Researcher: How does a binder cover exposed hydrophobic side chains on a helix and a neighbouring strand when charged residues lie all around them? That is the problem at this site on an AsnC family transcriptional regulator from Pseudomonadota.

The target sequence is MTFIVMVELERERIDQLDAFRRIVRKEVQVQQCYYVTGEADFTLICTARNMADFEALTQRLFFENANVRRFRTSVVMDRAKVGLSVSTEEE

The starting nanobody is QVQLQESGGGLVQAGGSLRLSCAASGNTSSIINTGWYRQAPGKEREFVAGILYSTLYYADSVKGRFTISRDNAKNTVYLQMNSLKPEDTAVYYCAAVTNLDYRFYWGQGTQVTVSS

Backbone model:
């Protein structure tokens, strides 16, 4: 199963952003992590075997992290297109 | 909207015990997680123990000494703290997350002081 998770932090100093990045880098189930503009600070792409496995992931990422203000999850219903490539050809 | 009130903090000698309570009010049926956190002076707030749905979690530093439990009839979560050490001295906070907005709601905190 694939999940998109928007994360808001309580404190957003550079050291606290880096602390969150370190937590995410240790998690094999977090496939992608983006520092984004807008209301959320980070957007994560997560994978889990089932809902119970995803709930355990949220415990490790968010409930054990005292600096998370809010998180919103969406279950991916279909992976219609997946890619991150950007053309580097100059003309 | 959830309000939390901690109680049960105080001064205790090392090796002693305390029981903390976190009473929830408001939209309590929407709570999916209640947890205990602590913050010592000059340190970051850290996770202690939590209940996510029906699964119990403990920080490594408190396993075997602290027990989290819930009384659904009273909308209250407890932290039984045994074999207390001076390093357990902190302000203890409860927090809850709801399935309506996935926002953390925090209590005001209760001081726990463990003397040597």
């Amino acid at each position: 199963m694939t999940f998109i998770v928007m994360v808001e932090l309580e404190r957003e100093r550079i050291d606290q952003l880096d602390a969150f990045r370190r937590i995410v880098r240790k998690e094999v189930q977090v496939q992608q992590c983006y520092y984004v503009t807008g209301e959320a600070d980070f957007t994560l792409i997560c994978t889990a075997r089932n809902m119970a496995d995803f709930e355990a992931l949220t415990q490790r990422l968010f409930f054990e992290n005292a600096n998370v203000r809010r998180f919103r999850t969406s279950v991916v219903m279909d992976r219609a297109k997946v890619g991150l490539s950007v053309s580097t050809e100059e003309e | 909207q959830v309000q939390l009130q901690e109680s049960g903090g105080g001064l205790v000698q090392a090796g002693g015990s305390l029981r903390l309570s976190c009473a929830a009010s408001g939209n309590t049926s929407s709570i999916i997680n209640t947890g205990w956190y602590r913050q010592a002076p000059g340190k970051e707030r850290e996770f202690v123990a939590g209940i996510l749905y029906s699964t119990l979690y403990y920080a490594d530093s408190v396993k075997g000494r602290f027990t989290i439990s819930r009384d659904n009839a009273k909308n209250t979560v407890y932290l039984q703290m045994n074999s207390l050490k001076p390093e357990d001295t902190a302000v203890y906070y409860c927090a809850a997350v709801t399935n309506l907005d996935y926002r953390f709601y925090w209590g005001q905190g209760t001081q726990v002081t463990v003397s040597s």

Modeller: Every structure and outcome here comes from prediction, with nothing measured. Numbering runs sequentially along each chain, without an antibody scheme. The target's helix presents Glu55, Gln59, Phe63 and Glu64, and its strand presents Arg69, Arg70, Phe71 and Arg72.

Researcher: True or false: with Asn33Tyr/Asp101Glu/Arg103Glu, the binder is predicted to bind less well than the start.

Modeller: False; predicted binding improves, making this the current lead. In CDR3, Arg103 sat near the target's like-charged Arg69, whereas Glu103 forms a salt bridge with it. Glu101 trades a backbone hydrogen bond to target Arg70 for a salt bridge. In CDR1, Tyr33 rests on target Phe63, as asparagine did. Better charge matching probably helps, though no swap is isolated.

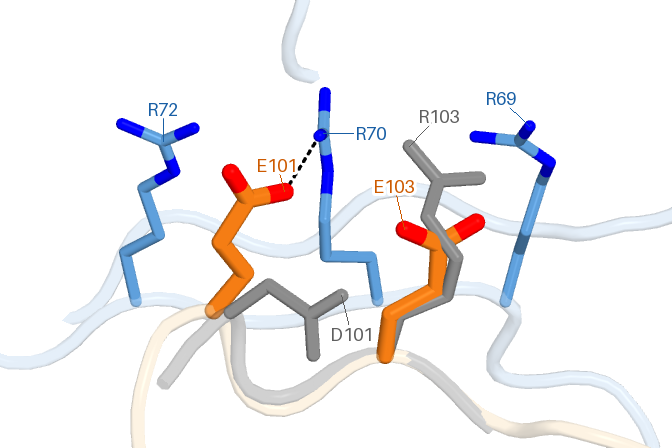
Arg103Glu and Asp101Glu beside target Arg69, Arg70 and Arg72, with old side chains gray, new ones orange and target residues blue. Here and below, any dashes link polar atoms that lie close in one sampled model; the description keeps to bonds found in a majority of the models.

Researcher: Does Tyr33Glu/Tyr57His/Glu103Arg undermine the current lead's predicted binding?

Modeller: Yes, severely, and no reliable pose emerges. The swaps put a charge where Tyr33 met target Phe63, shrink the CDR2 ring against target Gln59, and restore a positive charge near the strand's arginines. Any could contribute.

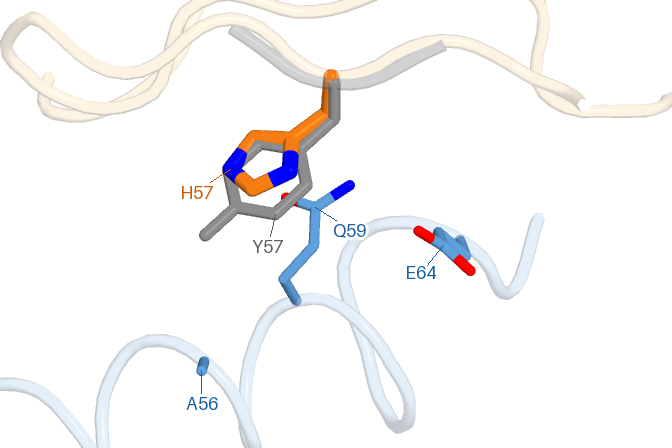
Tyr57His laid onto the earlier pose, with target Ala56, Gln59 and Glu64.

Researcher: Gain, loss or no change from Thr34Ala/Tyr57Phe?

Modeller: A predicted gain, and both carry forward. Tyr57 lay against target Gln59, while Phe57 also reaches Phe63 and Glu64. Dropping the hydroxyl may let the ring settle closer, although the binder's Tyr53 loosens from target Glu55. Position 34 has no lasting contact either way, but could act indirectly.

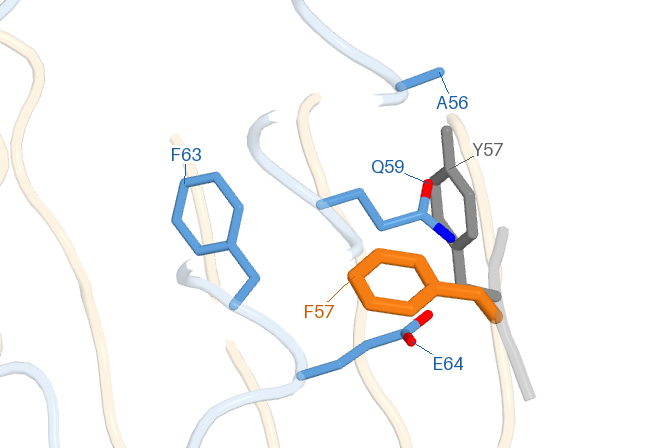
Tyr57Phe with target Ala56, Gln59, Phe63 and Glu64.

Researcher: Quick sanity check on Tyr53Ser/Glu101Tyr/Tyr102Ser: gain, loss or wash?

Modeller: A predicted wash, so the lead stays. In CDR2, Ser53 hydrogen-bonds to target Glu55, which tyrosine only grazed. Position 101 skims the strand before and after. Ser102 loses contact with target Thr73 but keeps the packing and backbone hydrogen bond with Phe71, a bond that needs no ring.

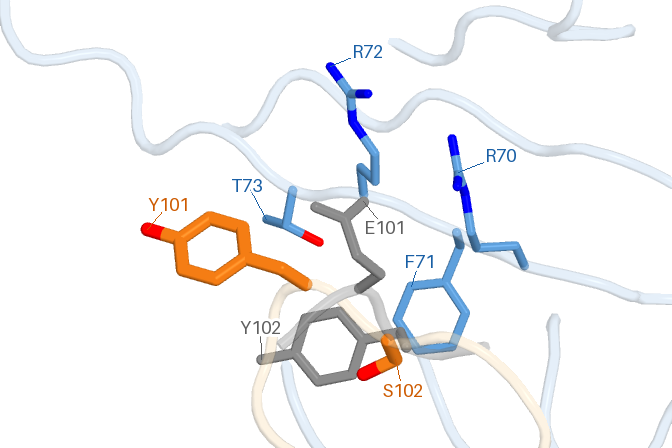
Tyr102Ser and Glu101Tyr with target Arg70, Phe71, Arg72 and Thr73.

Researcher: Which direction does predicted binding move with Tyr53Lys/Leu56Ile/Thr98Phe?

Modeller: Upward, and this becomes the current lead. Lys53 turns a glancing contact with target Glu55 into a salt bridge. Positions 56 and 98 make no consistent contact, yet the interface shifts: the binder's Leu52 gains Glu55, and its Tyr102 gains target Phe63 as Val97 eases away. The credit belongs to the three swaps together.

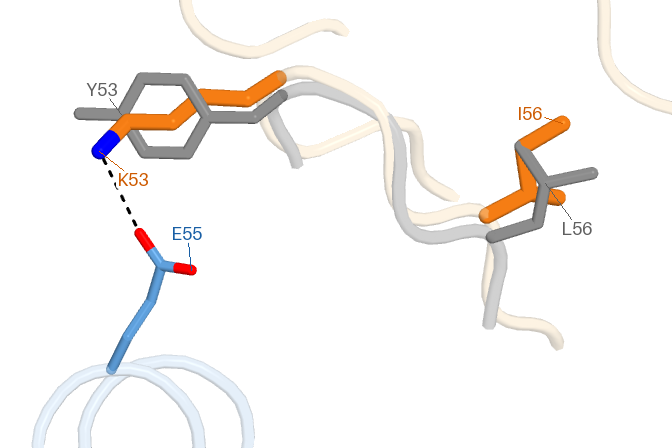
Tyr53Lys and Leu56Ile with target Glu55.

Researcher: True or false: with Lys53Tyr/Asn99Asp, predicted binding falls below the current lead's.

Modeller: False; it is about level, and the lead stays. Tyr53 only brushes target Glu55, and position 99 in CDR3 has no stable contact either way. The lost salt bridge may be worth little, as is common for exposed charge pairs.

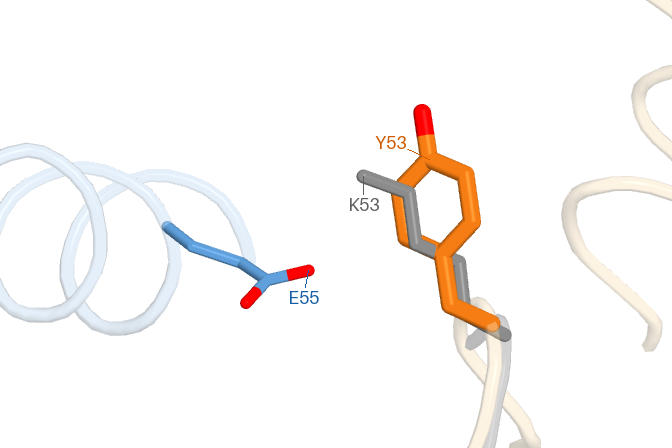
Lys53Tyr with target Glu55.

Researcher: Does Lys53Tyr/Ser54Asp undermine the current lead?

Modeller: No, it keeps pace in the predictions without replacing it. The bridge to target Glu55 goes again, and position 54 in CDR2 stays out of regular contact. That strengthens the inference that Lys53 is dispensable.

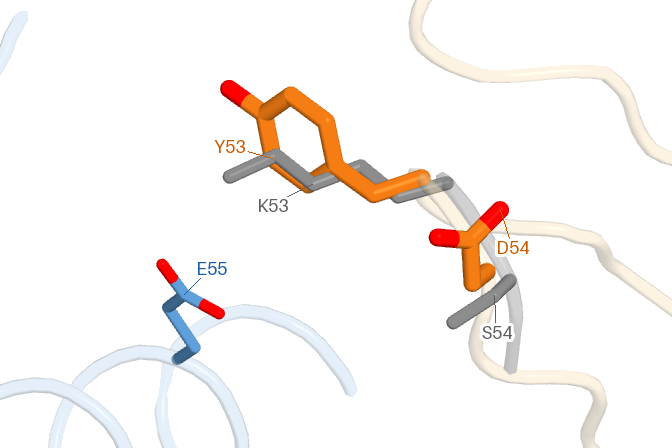
Lys53Tyr and Ser54Asp with target Glu55.

Researcher: Gain, loss or no change from Lys53Tyr/Glu101Asp/Glu103Leu?

Modeller: Essentially no predicted change, so none is kept. Tyr53 packs against target Glu55 in place of the bridge. In this lead, Glu101 bridges target Arg70 and Arg72, while the shorter aspartate reaches only Arg70. Glu103 by now just leans on Arg70, and leucine contacts Arg69 too, perhaps compensating through the arginines' hydrocarbon stems.

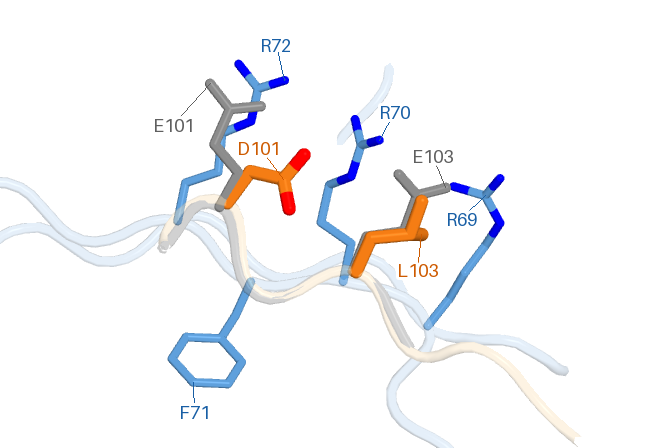
Glu101Asp and Glu103Leu with target Arg69, Arg70, Phe71 and Arg72.

Researcher: Quick check on Val97Glu/Tyr102Trp/Phe104Met: gain, loss or wash?

Modeller: A large predicted loss, with no dependable pose. In the lead's CDR3, Tyr102 and Phe104 both contact target Phe63 and Phe71, and Phe104 also meets Val68 and hydrogen-bonds to Arg69 through the backbone. Reshaping both while adding a charge at 97, near Phe63, plausibly disrupts this hydrophobic cluster.

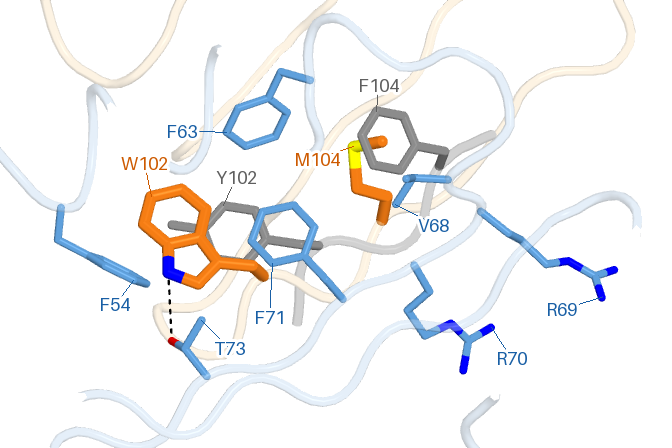
Tyr102Trp and Phe104Met with target Phe63, Val68, Arg69 and Phe71.

Researcher: Which way does predicted binding move with Tyr33Phe/Lys53Phe/Tyr102Phe?

Modeller: Downward. Phe33 and Phe102 keep the tyrosines' contacts, while Phe53 hardly reaches target Glu55. The salt bridge to target Arg70 passes from the binder's Glu101 to Glu103. These contacts don't clearly explain the drop.

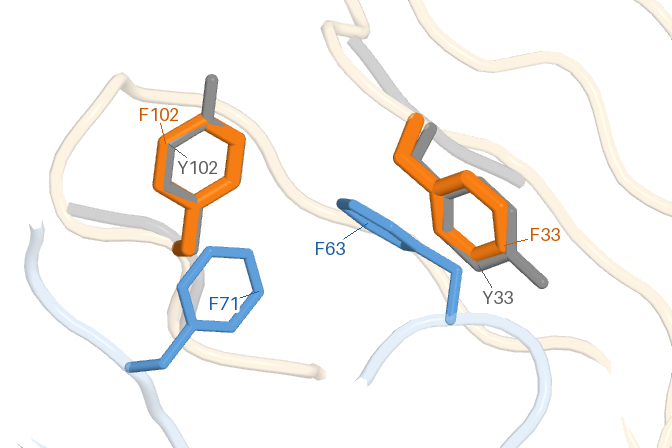
Tyr102Phe and Tyr33Phe with target Phe63 and Phe71.

Researcher: True or false: with Lys53Ile/Phe57Asp, the binder is expected to bind less well than the current lead.

Modeller: True, far less well, and its placement becomes uncertain. Ile53 cannot bridge to target Glu55, but that loss was tolerated before. The likelier cause is Asp57, which replaces a ring on target Gln59, Phe63 and Glu64 with a negative charge near that glutamate.

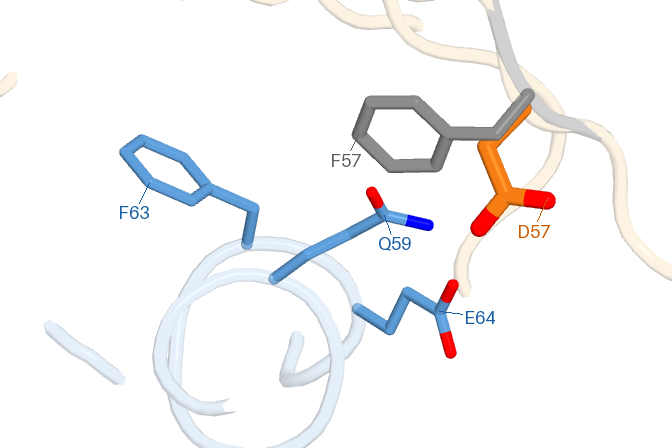
Phe57Asp laid onto the earlier pose, with target Gln59, Phe63 and Glu64.

Researcher: Does Tyr33Val/Glu101Leu/Tyr102Phe undermine predicted binding?

Modeller: Yes, badly, leaving no trustworthy pose. Phe102 has kept its contacts before, so suspicion falls more on Val33, which offers target Phe63 less surface, and Leu101, which cannot pair with target Arg70 or Arg72.

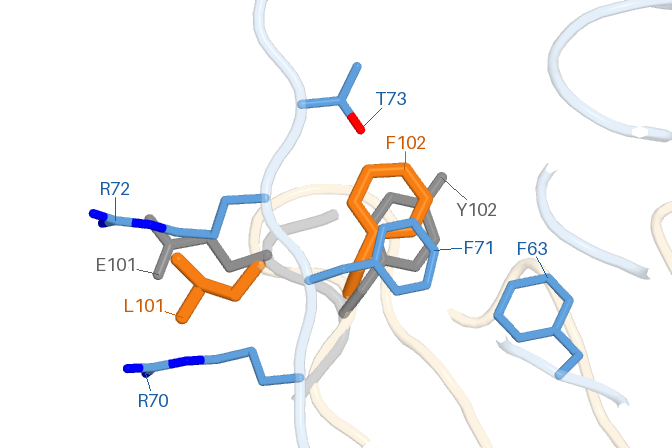
Tyr102Phe and Glu101Leu with target Phe63, Arg70, Phe71 and Arg72.

Researcher: Gain, loss or no change from Tyr33Asn/Glu103Leu?

Modeller: A large predicted loss, and the complex is unresolved. Leu103 sat acceptably against target Arg70 earlier, which points toward losing Tyr33's ring from target Phe63. The starting binder did dock with Asn33, however, so the effect may depend on the surrounding swaps.

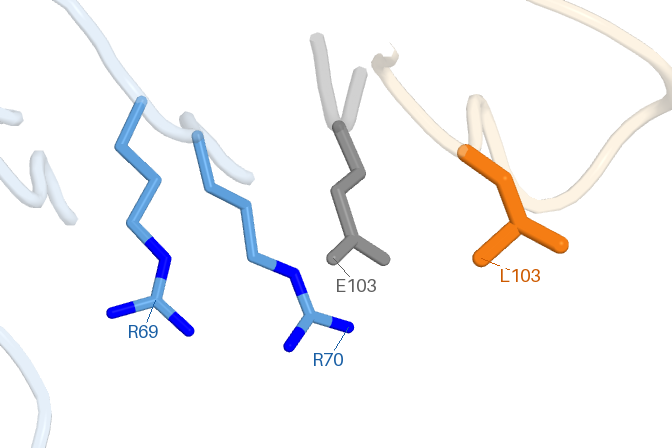
Glu103Leu laid onto the earlier pose, with target Arg69 and Arg70.

Researcher: Sanity check on Phe57His/Tyr102Arg/Glu103Gln: gain, loss or wash?

Modeller: A heavy predicted loss, without a credible pose. Two rings that met target Phe63 give way to more polar groups. Arg102 also adds positive charge by the arginine-rich strand, while Gln103 removes a negative one. Both packing and charge matching probably suffer.

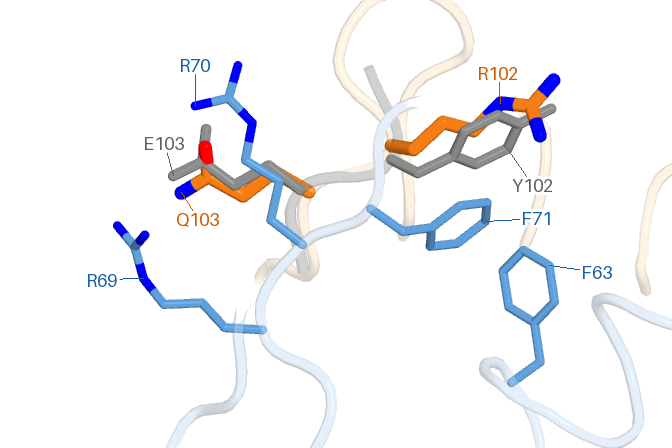
Tyr102Arg and Glu103Gln with target Phe63, Arg69, Arg70 and Phe71.

Researcher: Which direction does predicted binding take with Val97Ile/Tyr102Leu/Phe104Ile?

Modeller: Sharply downward, with no settled pose. All three new side chains are hydrophobic, so greasiness alone seems insufficient around target Phe63 and Phe71. Since serine was tolerated at 102 in an earlier design, Phe104's flat ring may be the greater loss, though extra bulk at 97 could contribute.

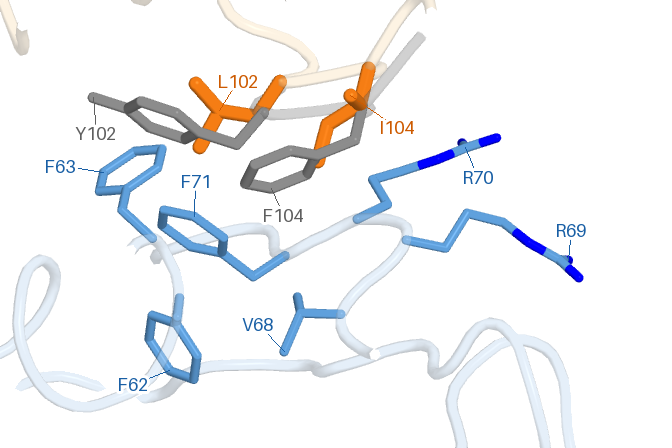
Phe104Ile and Tyr102Leu with target Phe63, Val68, Arg69 and Phe71.

Researcher: True or false: with Lys53Tyr/Phe57Tyr/Glu103Arg, predicted binding falls short of the current lead's.

Modeller: True, it is weaker. Tyr57 keeps target Gln59 but loses Phe63 and Glu64, and Arg103 puts like charge beside target Arg70. Tyr53, packed against target Glu55, was tolerated before, so the other two swaps are likelier causes.

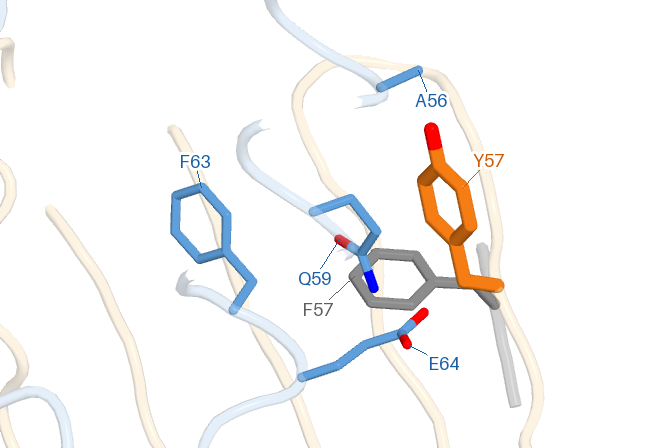
Phe57Tyr with target Ala56, Gln59, Phe63 and Glu64.

Researcher: Does Phe57Tyr/Tyr102His/Glu103Leu undermine the current lead?

Modeller: Yes, predicted binding declines. Tyr57 again retreats to target Gln59, and His102 lets go of Phe63 despite an extra hydrogen bond to Phe71's backbone. Leu103 adds contact with target Arg69, but the binder's Glu101 loses its Arg70 bridge and Leu52 leaves Glu55. Thinner coverage of Phe63 is a plausible reason.

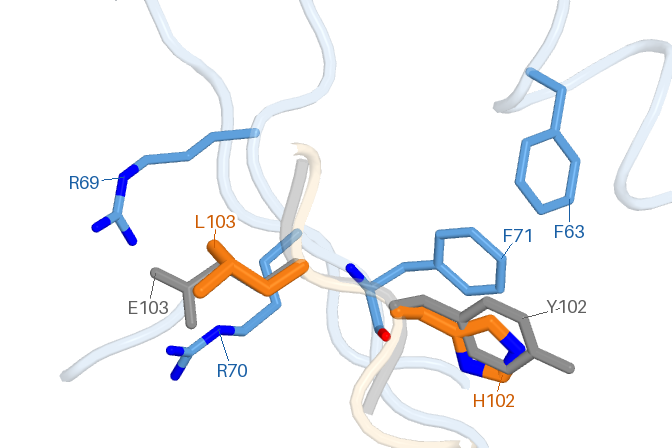
Tyr102His and Glu103Leu with target Phe63, Arg69, Arg70 and Phe71.

Researcher: Gain, loss or no change from Tyr33Phe/Lys53Pro/Tyr102His?

Modeller: A predicted loss. Phe33 stays on target Phe63, but His102 again leaves it while holding Phe71. Pro53 and the neighbouring Leu52 both lose target Glu55, perhaps because proline constrains CDR2.

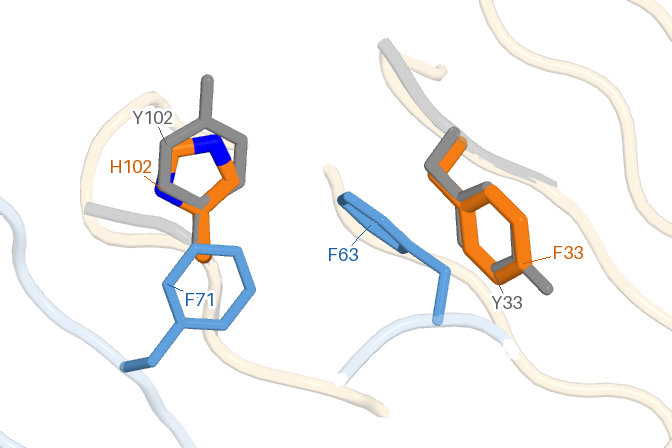
Tyr102His and Tyr33Phe with target Phe63 and Phe71.

Researcher: Which design is best overall?

Modeller: The one carrying Asn33Tyr/Thr34Ala/Tyr53Lys/Leu56Ile/Tyr57Phe/Thr98Phe/Asp101Glu/Arg103Glu. It is predicted to bind far better than the start, with moderate confidence in the interface.

Its sequence is QVQLQESGGGLVQAGGSLRLSCAASGNTSSIIYAGWYRQAPGKEREFVAGILKSTIFYADSVKGRFTISRDNAKNTVYLQMNSLKPEDTAVYYCAAVFNLEYEFYWGQGTQVTVSS

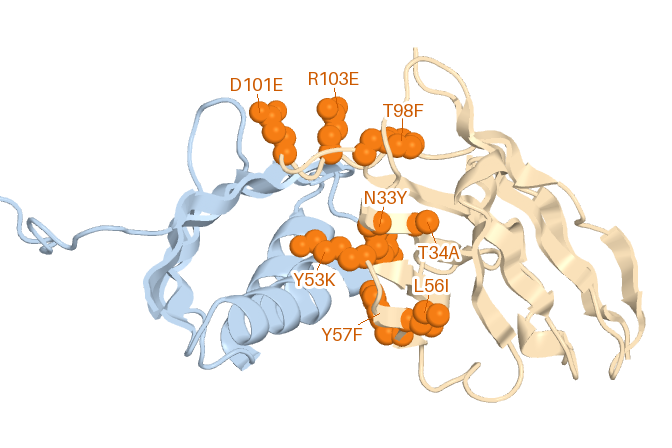
The whole final complex, with the target pale blue, the binder pale orange and side chains that differ from the start as orange spheres.

Researcher: What does this target want from a binder?

Modeller: The predictions favor aromatic rings around target Phe63: on the binder, Tyr33, Phe57 in preference to tyrosine, Tyr102 and Phe104, supported by Leu52. Positions 102 and 104 also hold the target's strand through backbone hydrogen bonds, while framework Tyr37 and Phe47 meet the helix end.

Facing the target's arginines, they favor an acid at 101 and glutamate or leucine at 103. Position 53 is more forgiving, with lysine or tyrosine serving beside target Glu55.

They disfavor designs with small or charged residues at 33, histidine or aspartate at 57, arginine at 102 or 103, or no ring at 104. Each of those appears alongside other swaps, so the pattern is firmer than any single attribution.